Side-chain changes in a minibinder against a bacterial virulence factor domain

Our target was a virulence factor domain-containing protein from Pseudomonadota, or possibly a single domain of it. The site spanned helices, strands and a loop, and it mixed hydrophobic side chains with charged ones.

The target sequence was: MARVQILRWQEIPSMVEARDDSDTKKIQLSDRFQALIDEAAMRRELAGTDAYLEEWNKSPAEEREGSAVDVVKEVAEQIEAQFVEIRDQALK

The starting design, a 94-residue minibinder, was: SSEEEERRLERQKRPLEKPLAKYLVEFRPKIKARVAAFESDSGDEDEPNRRDKRMLFEVFNEIADPYAPYFRAAKKVYAKRRRVRAILRRERGQ

Computed backbone of the complex, before any changes:
């Protein structure tokens, strides 16, 4: 079992972290997610304010079957596959 | 009127957009480096979250000085716009 959390800005994911009894593994999502965060921060009028930094958060932990190394890859791939939907919702 | 004030604040916001976007581009590599360093700590959710946010504030302070006038202007304009927009929503029944 691995415990997984998503580091995100507001609702937009940035990094996947998975932890099991032996390891902690992290995968940074592709640069397009940070570009999306930047665009959302500008549109929401948070860029250049303390509120921008305050909106960084970790999702509630979820447990998944598998090792940390396998789970972190699987979750990152799922999020990458959903980029267009995430972008469209974030910029709506 | 509140509508005139909203238009005035929109005009004040527009010249800040390019400098703030440039700041975000410069900030991006440092944010990515700090996010990669975030701890997956045991058990103390408040403590790890606060530590990780403090690390981001350190990056912000490192690059904020050249952008400080734009940050000050943005804070003032955004705060006023939020107040004016709240008034307009109440007046329009929204």
């Amino acid at each position: 079992m691995a415990r997984v959390q998503i580091l995100r800005w507001q609702e937009i994911p940035s990094m996947v972290e998975a932890r099991d009894d032996s390891d902690t593994k992290k995968i940074q999502l592709s640069d397009r997610f940070q570009a999306l965060i930047d665009e959302a921060a500008m549109r929401r009028e948070l860029a250049g304010t303390d509120a921008y930094l305050e909106e960084w958060n970790k999702s509630p932990a979820e447990e998944r079957e598998g090792s940390a190394v396998d789970v972190v890859k699987e979750v990152a791939e799922q999020i990458e596959a959903q980029f267009v939907e995430i972008r469209d919702q974030a910029l709506k | 009127s509140s509508e005139e004030e909203e238009r005035r604040l929109e005009r004040q916001k527009r010249p800040l957009e390019k400098p703030l976007a440039k700041y975000l581009v410069e900030f991006r590599p440092k944010i990515k480096a700090r996010v990669a360093a975030f701890e997956s700590d045991s058990g103390d959710e408040d403590e790890p979250n606060r530590r990780d946010k403090r690390m981001l504030f350190e990056v912000f302070n490192e690059i904020a000085d050249p952008y400080a006038p734009y940050f000050r202007a943005a804070k003032k304009v955004y705060a006023k716009r939020r107040r004016v927009r709240a008034i307009l929503r109440r007046e329009r029944g929204q």

Nobody measured binding here; every structure and every effect I describe was computed.

At the start, the binder's first helix ran past target Glu45, Met42, Asp38 and Trp56. A binder loop met the target's strands, and the second helix returned across target Leu53 toward Glu45. Each trial was made on the best design so far, which I call the incumbent.

The first trial was p.Lys13Gln, and the incumbent was predicted to remain the better binder. Lys13, in the binder's first helix, had packed against target Glu45 and formed a salt bridge with it. With glutamine, the binder could not be placed reliably. A neutral amide cannot form that bridge, so the charge probably mattered, and lysine stayed.

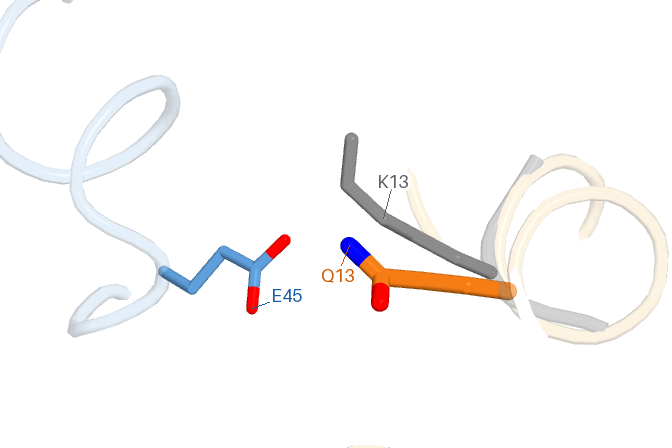
Here p.Lys13Gln is laid onto the earlier pose near target Glu45, with the old side chain gray, the new one orange and target residues blue. Throughout, dashed lines are the polar contacts of just the one model drawn; the discussion ignores those that don't recur across predictions.

Introduced into the incumbent, p.Ile31Leu produced a predicted gain in binding. At this first-helix position, both side chains rested against target Trp56, so the contacts alone did not explain the gain. Leucine branches farther from the backbone and generally suits a helix better, which may have helped. The mutation was carried forward.

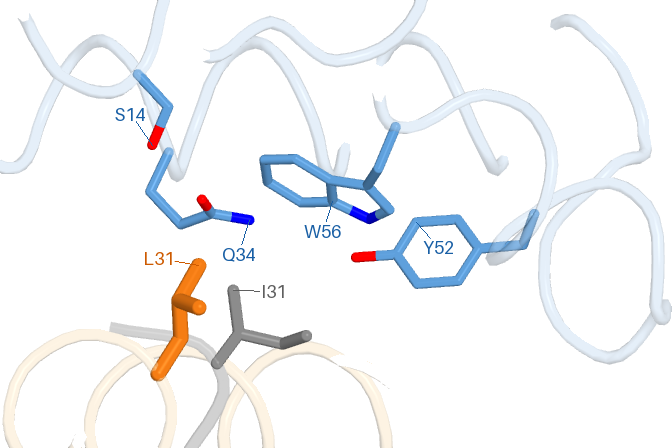
The p.Ile31Leu mutation is shown with target Ser14, Gln34, Tyr52 and Trp56.

Judged against the incumbent, the p.Phe38Asp/p.Pro48Gln/p.Arg81Leu variant had a far firmer modelled hold. In the binder's loop, Phe38 had made a backbone hydrogen bond to target Lys26, which the aspartate only grazed. In the second helix, Pro48 had lacked a steady contact, while glutamine brushed target Lys58. Binder Arg81 had packed and formed a salt bridge with target Glu45, which leucine hardly reached.

Elsewhere, binder Arg28 gained packing against target Asp38, and binder Glu10 came near the like charge of target Glu45. These contacts did not readily explain so large a gain, and no single mutation could take the credit. All three entered the incumbent.

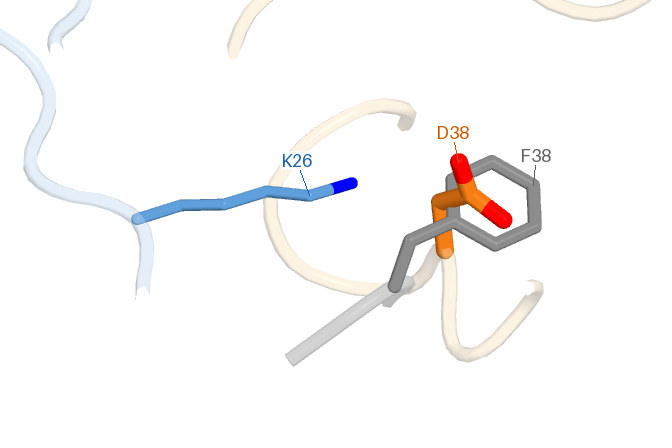
Of the three mutations, p.Phe38Asp is shown, beside target Lys26.

With p.Glu17Ile in place, the binder was expected to bind far more loosely. Glu17, in the first helix, had lain against target Met42, and the variant had no dependable pose. Isoleucine might seem a natural partner for methionine, but glutamate's reach or charge may have mattered more than hydrophobicity. The incumbent stood.

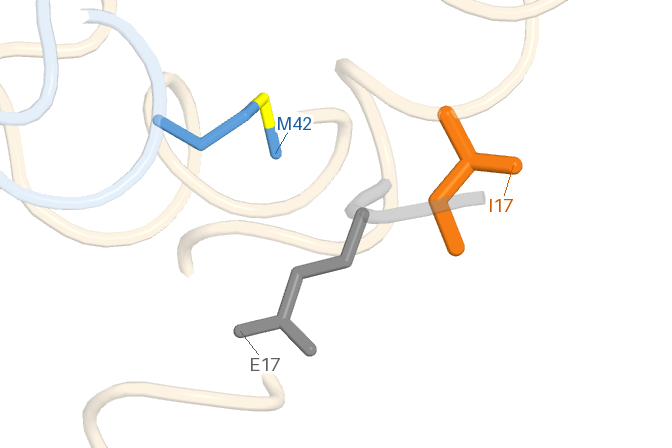
Here p.Glu17Ile is laid onto the earlier pose beside target Met42.

According to the prediction, p.Arg28Lys probably left recognition of the target intact. The first-helix arginine had packed against target Gln34 and Asp38, forming a salt bridge with the latter. Lysine preserved all of this and also touched target Ile37 and Trp56. Either positive side chain seemed adequate, and with no clear advantage to lysine, arginine stayed.

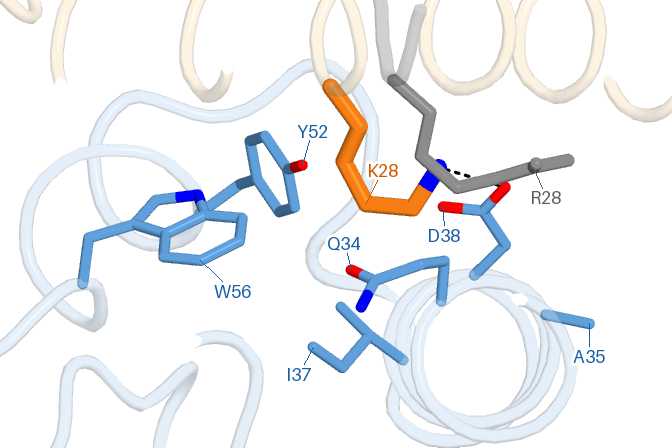
The p.Arg28Lys mutation is shown among target Gln34, Ile37, Asp38 and Trp56.

Carrying p.Tyr78His, the binder was greatly impaired in predicted binding. Tyr78, in the second helix, had leaned on Glu45 and Thr49 in the target's loop. Histidine still met Glu45 and added a hydrogen bond to its backbone, but lost Thr49. The new bond apparently could not make up for the shorter side chain, and tyrosine was kept.

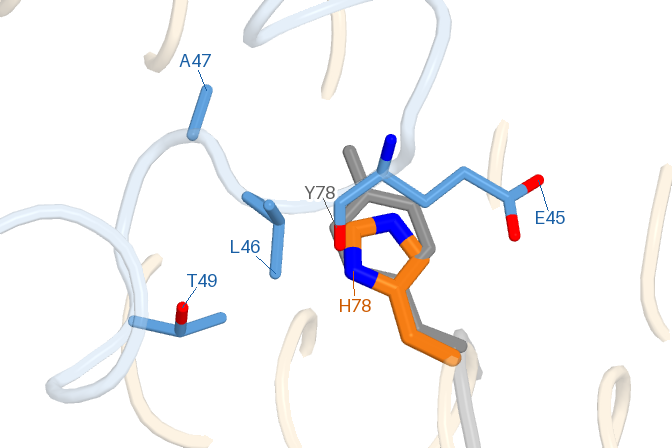
The p.Tyr78His mutation is shown against target Glu45, Leu46, Ala47 and Thr49.

Next came p.Phe60Thr, which left the incumbent the better predicted binder by a wide margin. Phe60, in the second helix, had packed against target Leu53, and the variant could not be positioned with confidence. Small, polar threonine was presumably a poor substitute for a broad ring against leucine. It was dropped.

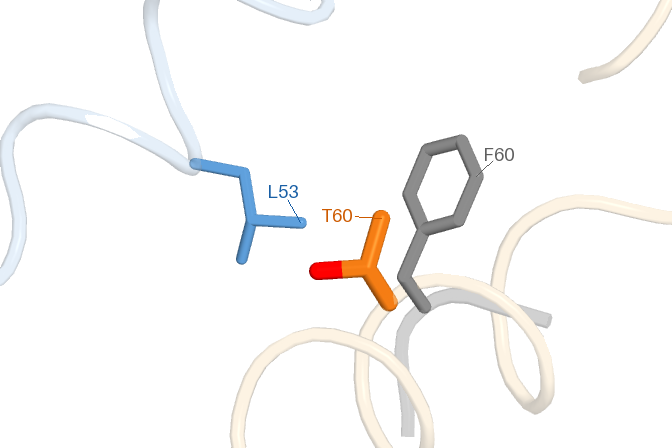
The p.Phe60Thr mutation is shown with target Leu53.

Introducing p.Tyr78Phe produced a large loss in computed binding. Phenylalanine retained the contact with target Glu45 but not with Thr49, while binder Leu81 gained packing against Glu45. Only a hydroxyl had been removed. Since histidine had also lost Thr49, I infer that this position needed tyrosine's full length and polar tip. Tyrosine again stayed.

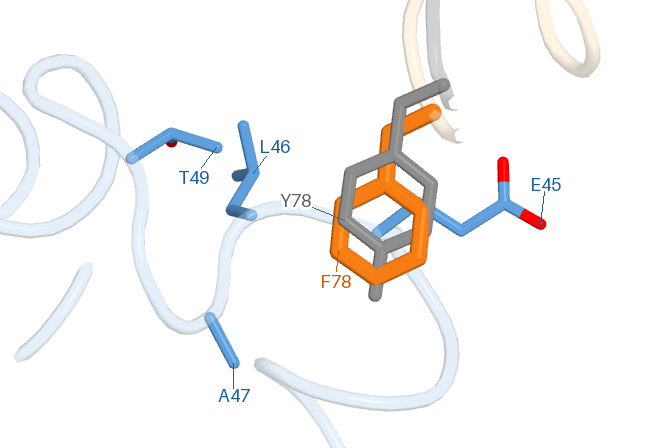
The p.Tyr78Phe mutation is shown beside target Glu45, Leu46, Ala47 and Thr49.

Compared with the incumbent, the p.Leu24Gly variant had a far looser predicted hold. Leu24, in the first helix, had nestled among target Asp38, Met42, Ala47 and Tyr52. With glycine, no trustworthy pose emerged. Removing the side chain probably left a cavity and may also have destabilized the helix, and leucine was retained.

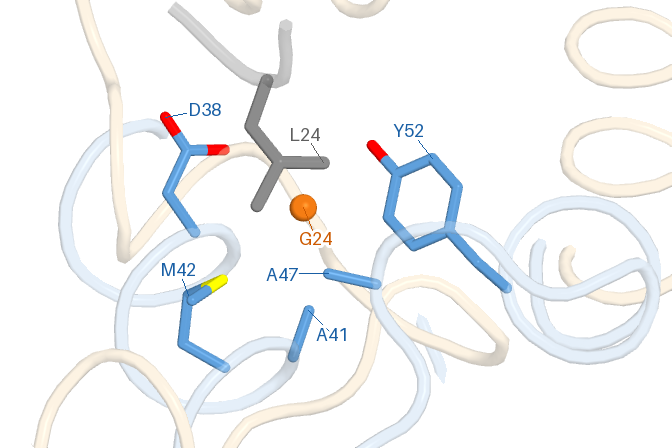
Here p.Leu24Gly is laid onto the earlier pose among target Asp38, Ala41, Met42, Ala47 and Tyr52.

Once p.Phe27Tyr was made, the binder was modelled to bind more loosely. Phe27, in the first helix, had contacted target Tyr52, Leu53 and Trp56, whereas tyrosine kept only Tyr52. Binder Arg28 also lost its packing against target Asp38. Binder Val35 gained contact with target Gln28, and binder Lys75 a salt bridge with target Asp50, but these did not compensate. The hydroxyl probably fitted this hydrophobic patch badly, and the variant was set aside.

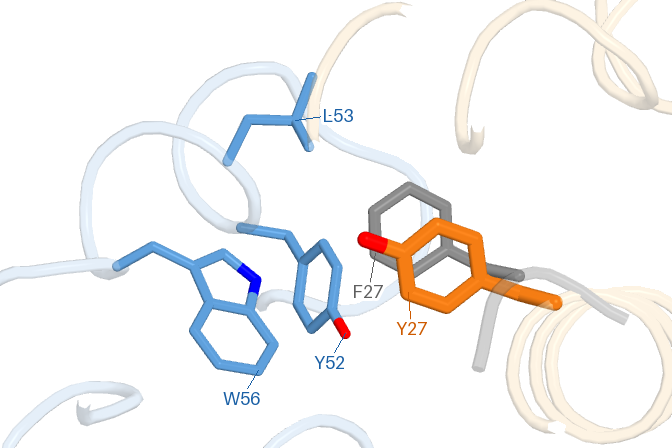
The p.Phe27Tyr mutation is shown with target Tyr52, Leu53 and Trp56.

Per the model, p.Phe60Pro probably impaired recognition severely. Where phenylalanine had covered target Leu53, the proline variant gave no reliable pose. Proline can disrupt a helix, but threonine had also fared very badly, so losing the large hydrophobic ring was the likeliest shared cause. The incumbent remained.

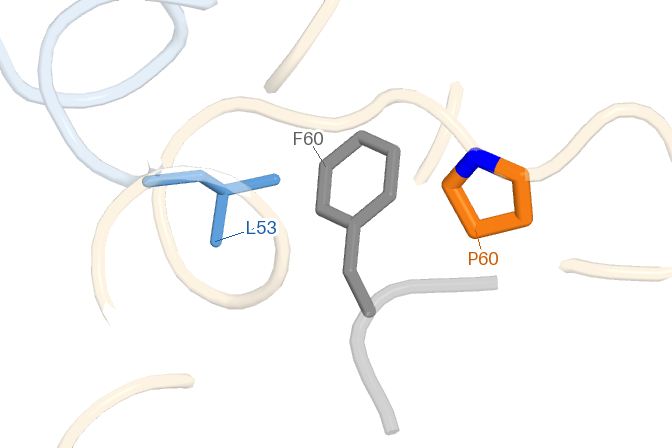
Here p.Phe60Pro is laid onto the earlier pose next to target Leu53.

Carrying p.Val35Lys/p.Leu56Tyr/p.Ala74Val, the binder was heavily impaired in computed binding. First-helix Val35 had packed against target Met15. In the second helix, Leu56 had rested on target Trp56, and Ala74 had just reached target Ala47. The variant could not be placed reliably. A charge at a hydrophobic contact, or extra bulk at the other positions, could have been responsible, but the trial did not separate them. None was kept.

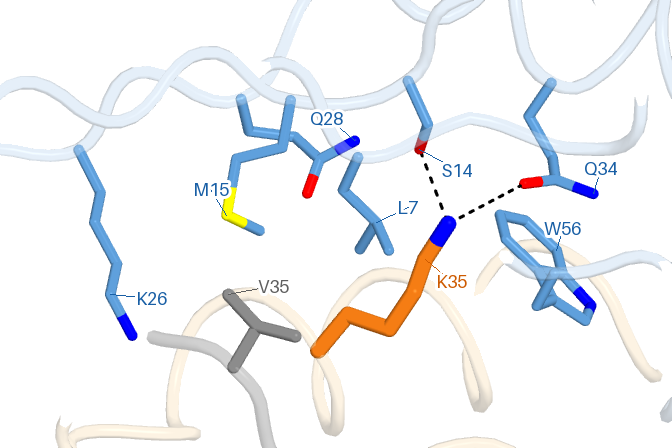
Of the three mutations, p.Val35Lys is shown, with target Leu7, Met15, Lys26, Gln28 and Trp56.

With p.Lys32Leu, the incumbent was predicted to be far outperformed. The first-helix lysine had packed against target Gln28; leucine kept that contact and added target Met15. Binder Arg28 also gained packing against target Trp56, and binder Leu56 against target Leu53. A hydrophobic side chain likely suited the methionine on this strand and helped the surrounding interface settle. This variant became the incumbent.

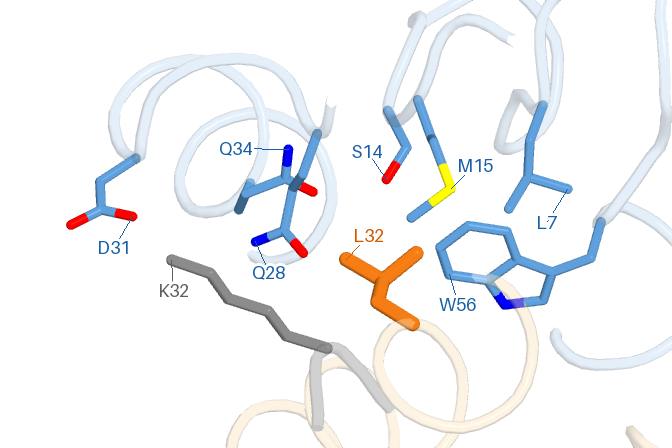
The p.Lys32Leu mutation is shown among target Leu7, Met15, Gln28, Asp31 and Trp56.

Introduced into that incumbent, p.Glu17Gln produced a large predicted loss in binding. Glutamate had touched target Met42, but glutamine made no lasting contact. The pose shifted, and binder Lys75 lost its packing against target Thr49. Both this close mimic and isoleucine lacked the negative charge, which suggested that the charge mattered, although a contact with methionine did not explain why. Glutamate stayed.

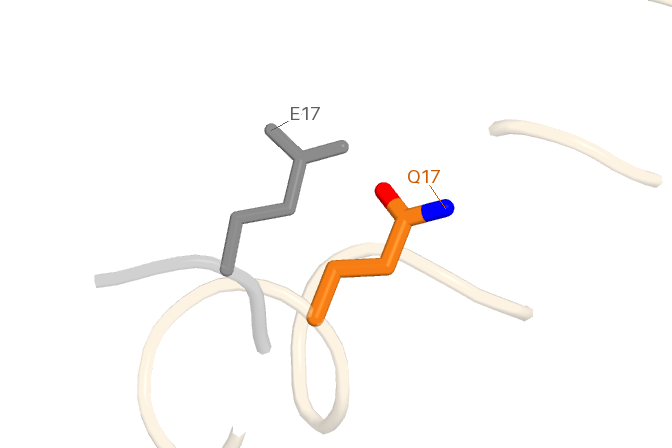
The p.Glu17Gln mutation is shown with the old binder laid onto the new pose and no target residue close enough to draw.

Against the incumbent, the p.Asp38Asn variant's modelled hold was neither clearly firmer nor looser. At this position in the binder's loop, both residues made a backbone hydrogen bond to target Lys26, which may be why the side-chain charge seemed dispensable. Binder Leu56 lost its packing against target Leu53 at little apparent cost. Aspartate was retained.

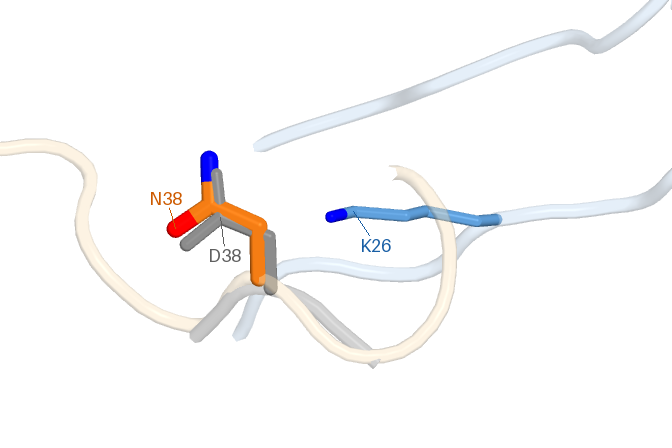
The p.Asp38Asn mutation is shown beside target Lys26.

With p.Phe27Val in place, the binder was expected to bind more loosely. Valine kept target Tyr52 but lost Leu53 and Trp56. Binder Tyr23 also lost packing against target Tyr52, and binder Lys75 against target Thr49. Meanwhile, binder Leu32 reached target Trp56, and binder Asp41 packed and formed a salt bridge with target Arg19. Valine and tyrosine had forfeited the same partners, suggesting that phenylalanine best spanned this patch, and it stayed.

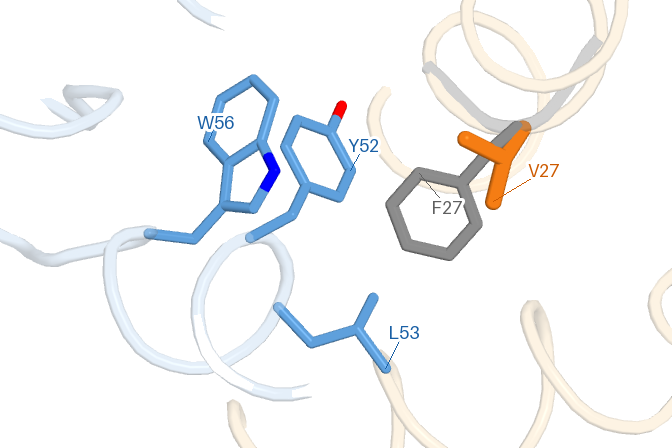
The p.Phe27Val mutation is shown against target Tyr52, Leu53 and Trp56.

The best design overall therefore carried p.Ile31Leu/p.Lys32Leu/p.Phe38Asp/p.Pro48Gln/p.Arg81Leu. Its interface was modelled with confidence, and its predicted binding was far better than that of the start.

Its sequence was: SSEEEERRLERQKRPLEKPLAKYLVEFRPKLLARVAADESDSGDEDEQNRRDKRMLFEVFNEIADPYAPYFRAAKKVYAKLRRVRAILRRERGQ

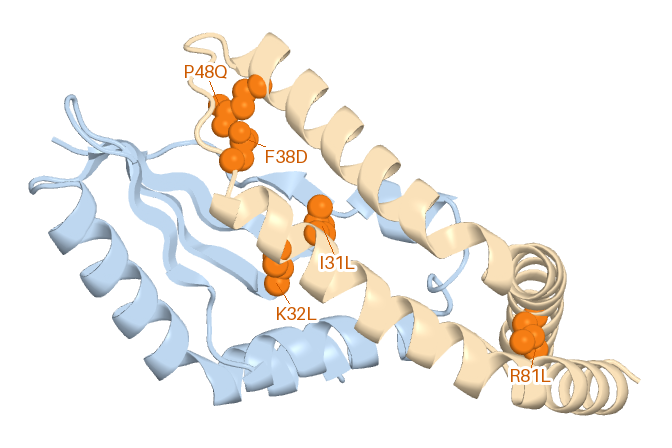
The whole final complex is shown with the target pale blue, the binder pale orange and the side chains that differ from the start as orange spheres.

So what did this target want from a binder? The predictions favored a hydrophobic center: binder Leu24 against target Met42 and its neighbors, binder Phe27 across target Tyr52, Leu53 and Trp56, and binder Phe60 on target Leu53. They preferred leucine at binder positions 31 and 32, facing target Trp56 and Met15 respectively. Around that center, they favored particular polar residues: binder Lys13 paired with target Glu45, binder Glu17 beside target Met42, and binder Tyr78 reaching target Glu45 and Thr49.

Binder position 28 accepted arginine or lysine opposite target Asp38, and binder position 38 accepted aspartate or asparagine. The predictions argued against neutralizing binder positions 13 or 17, shrinking the side chains at 24, 27 or 60, and treating phenylalanine and tyrosine as interchangeable, since the hydroxyl was favored at position 78 and disfavored at 27.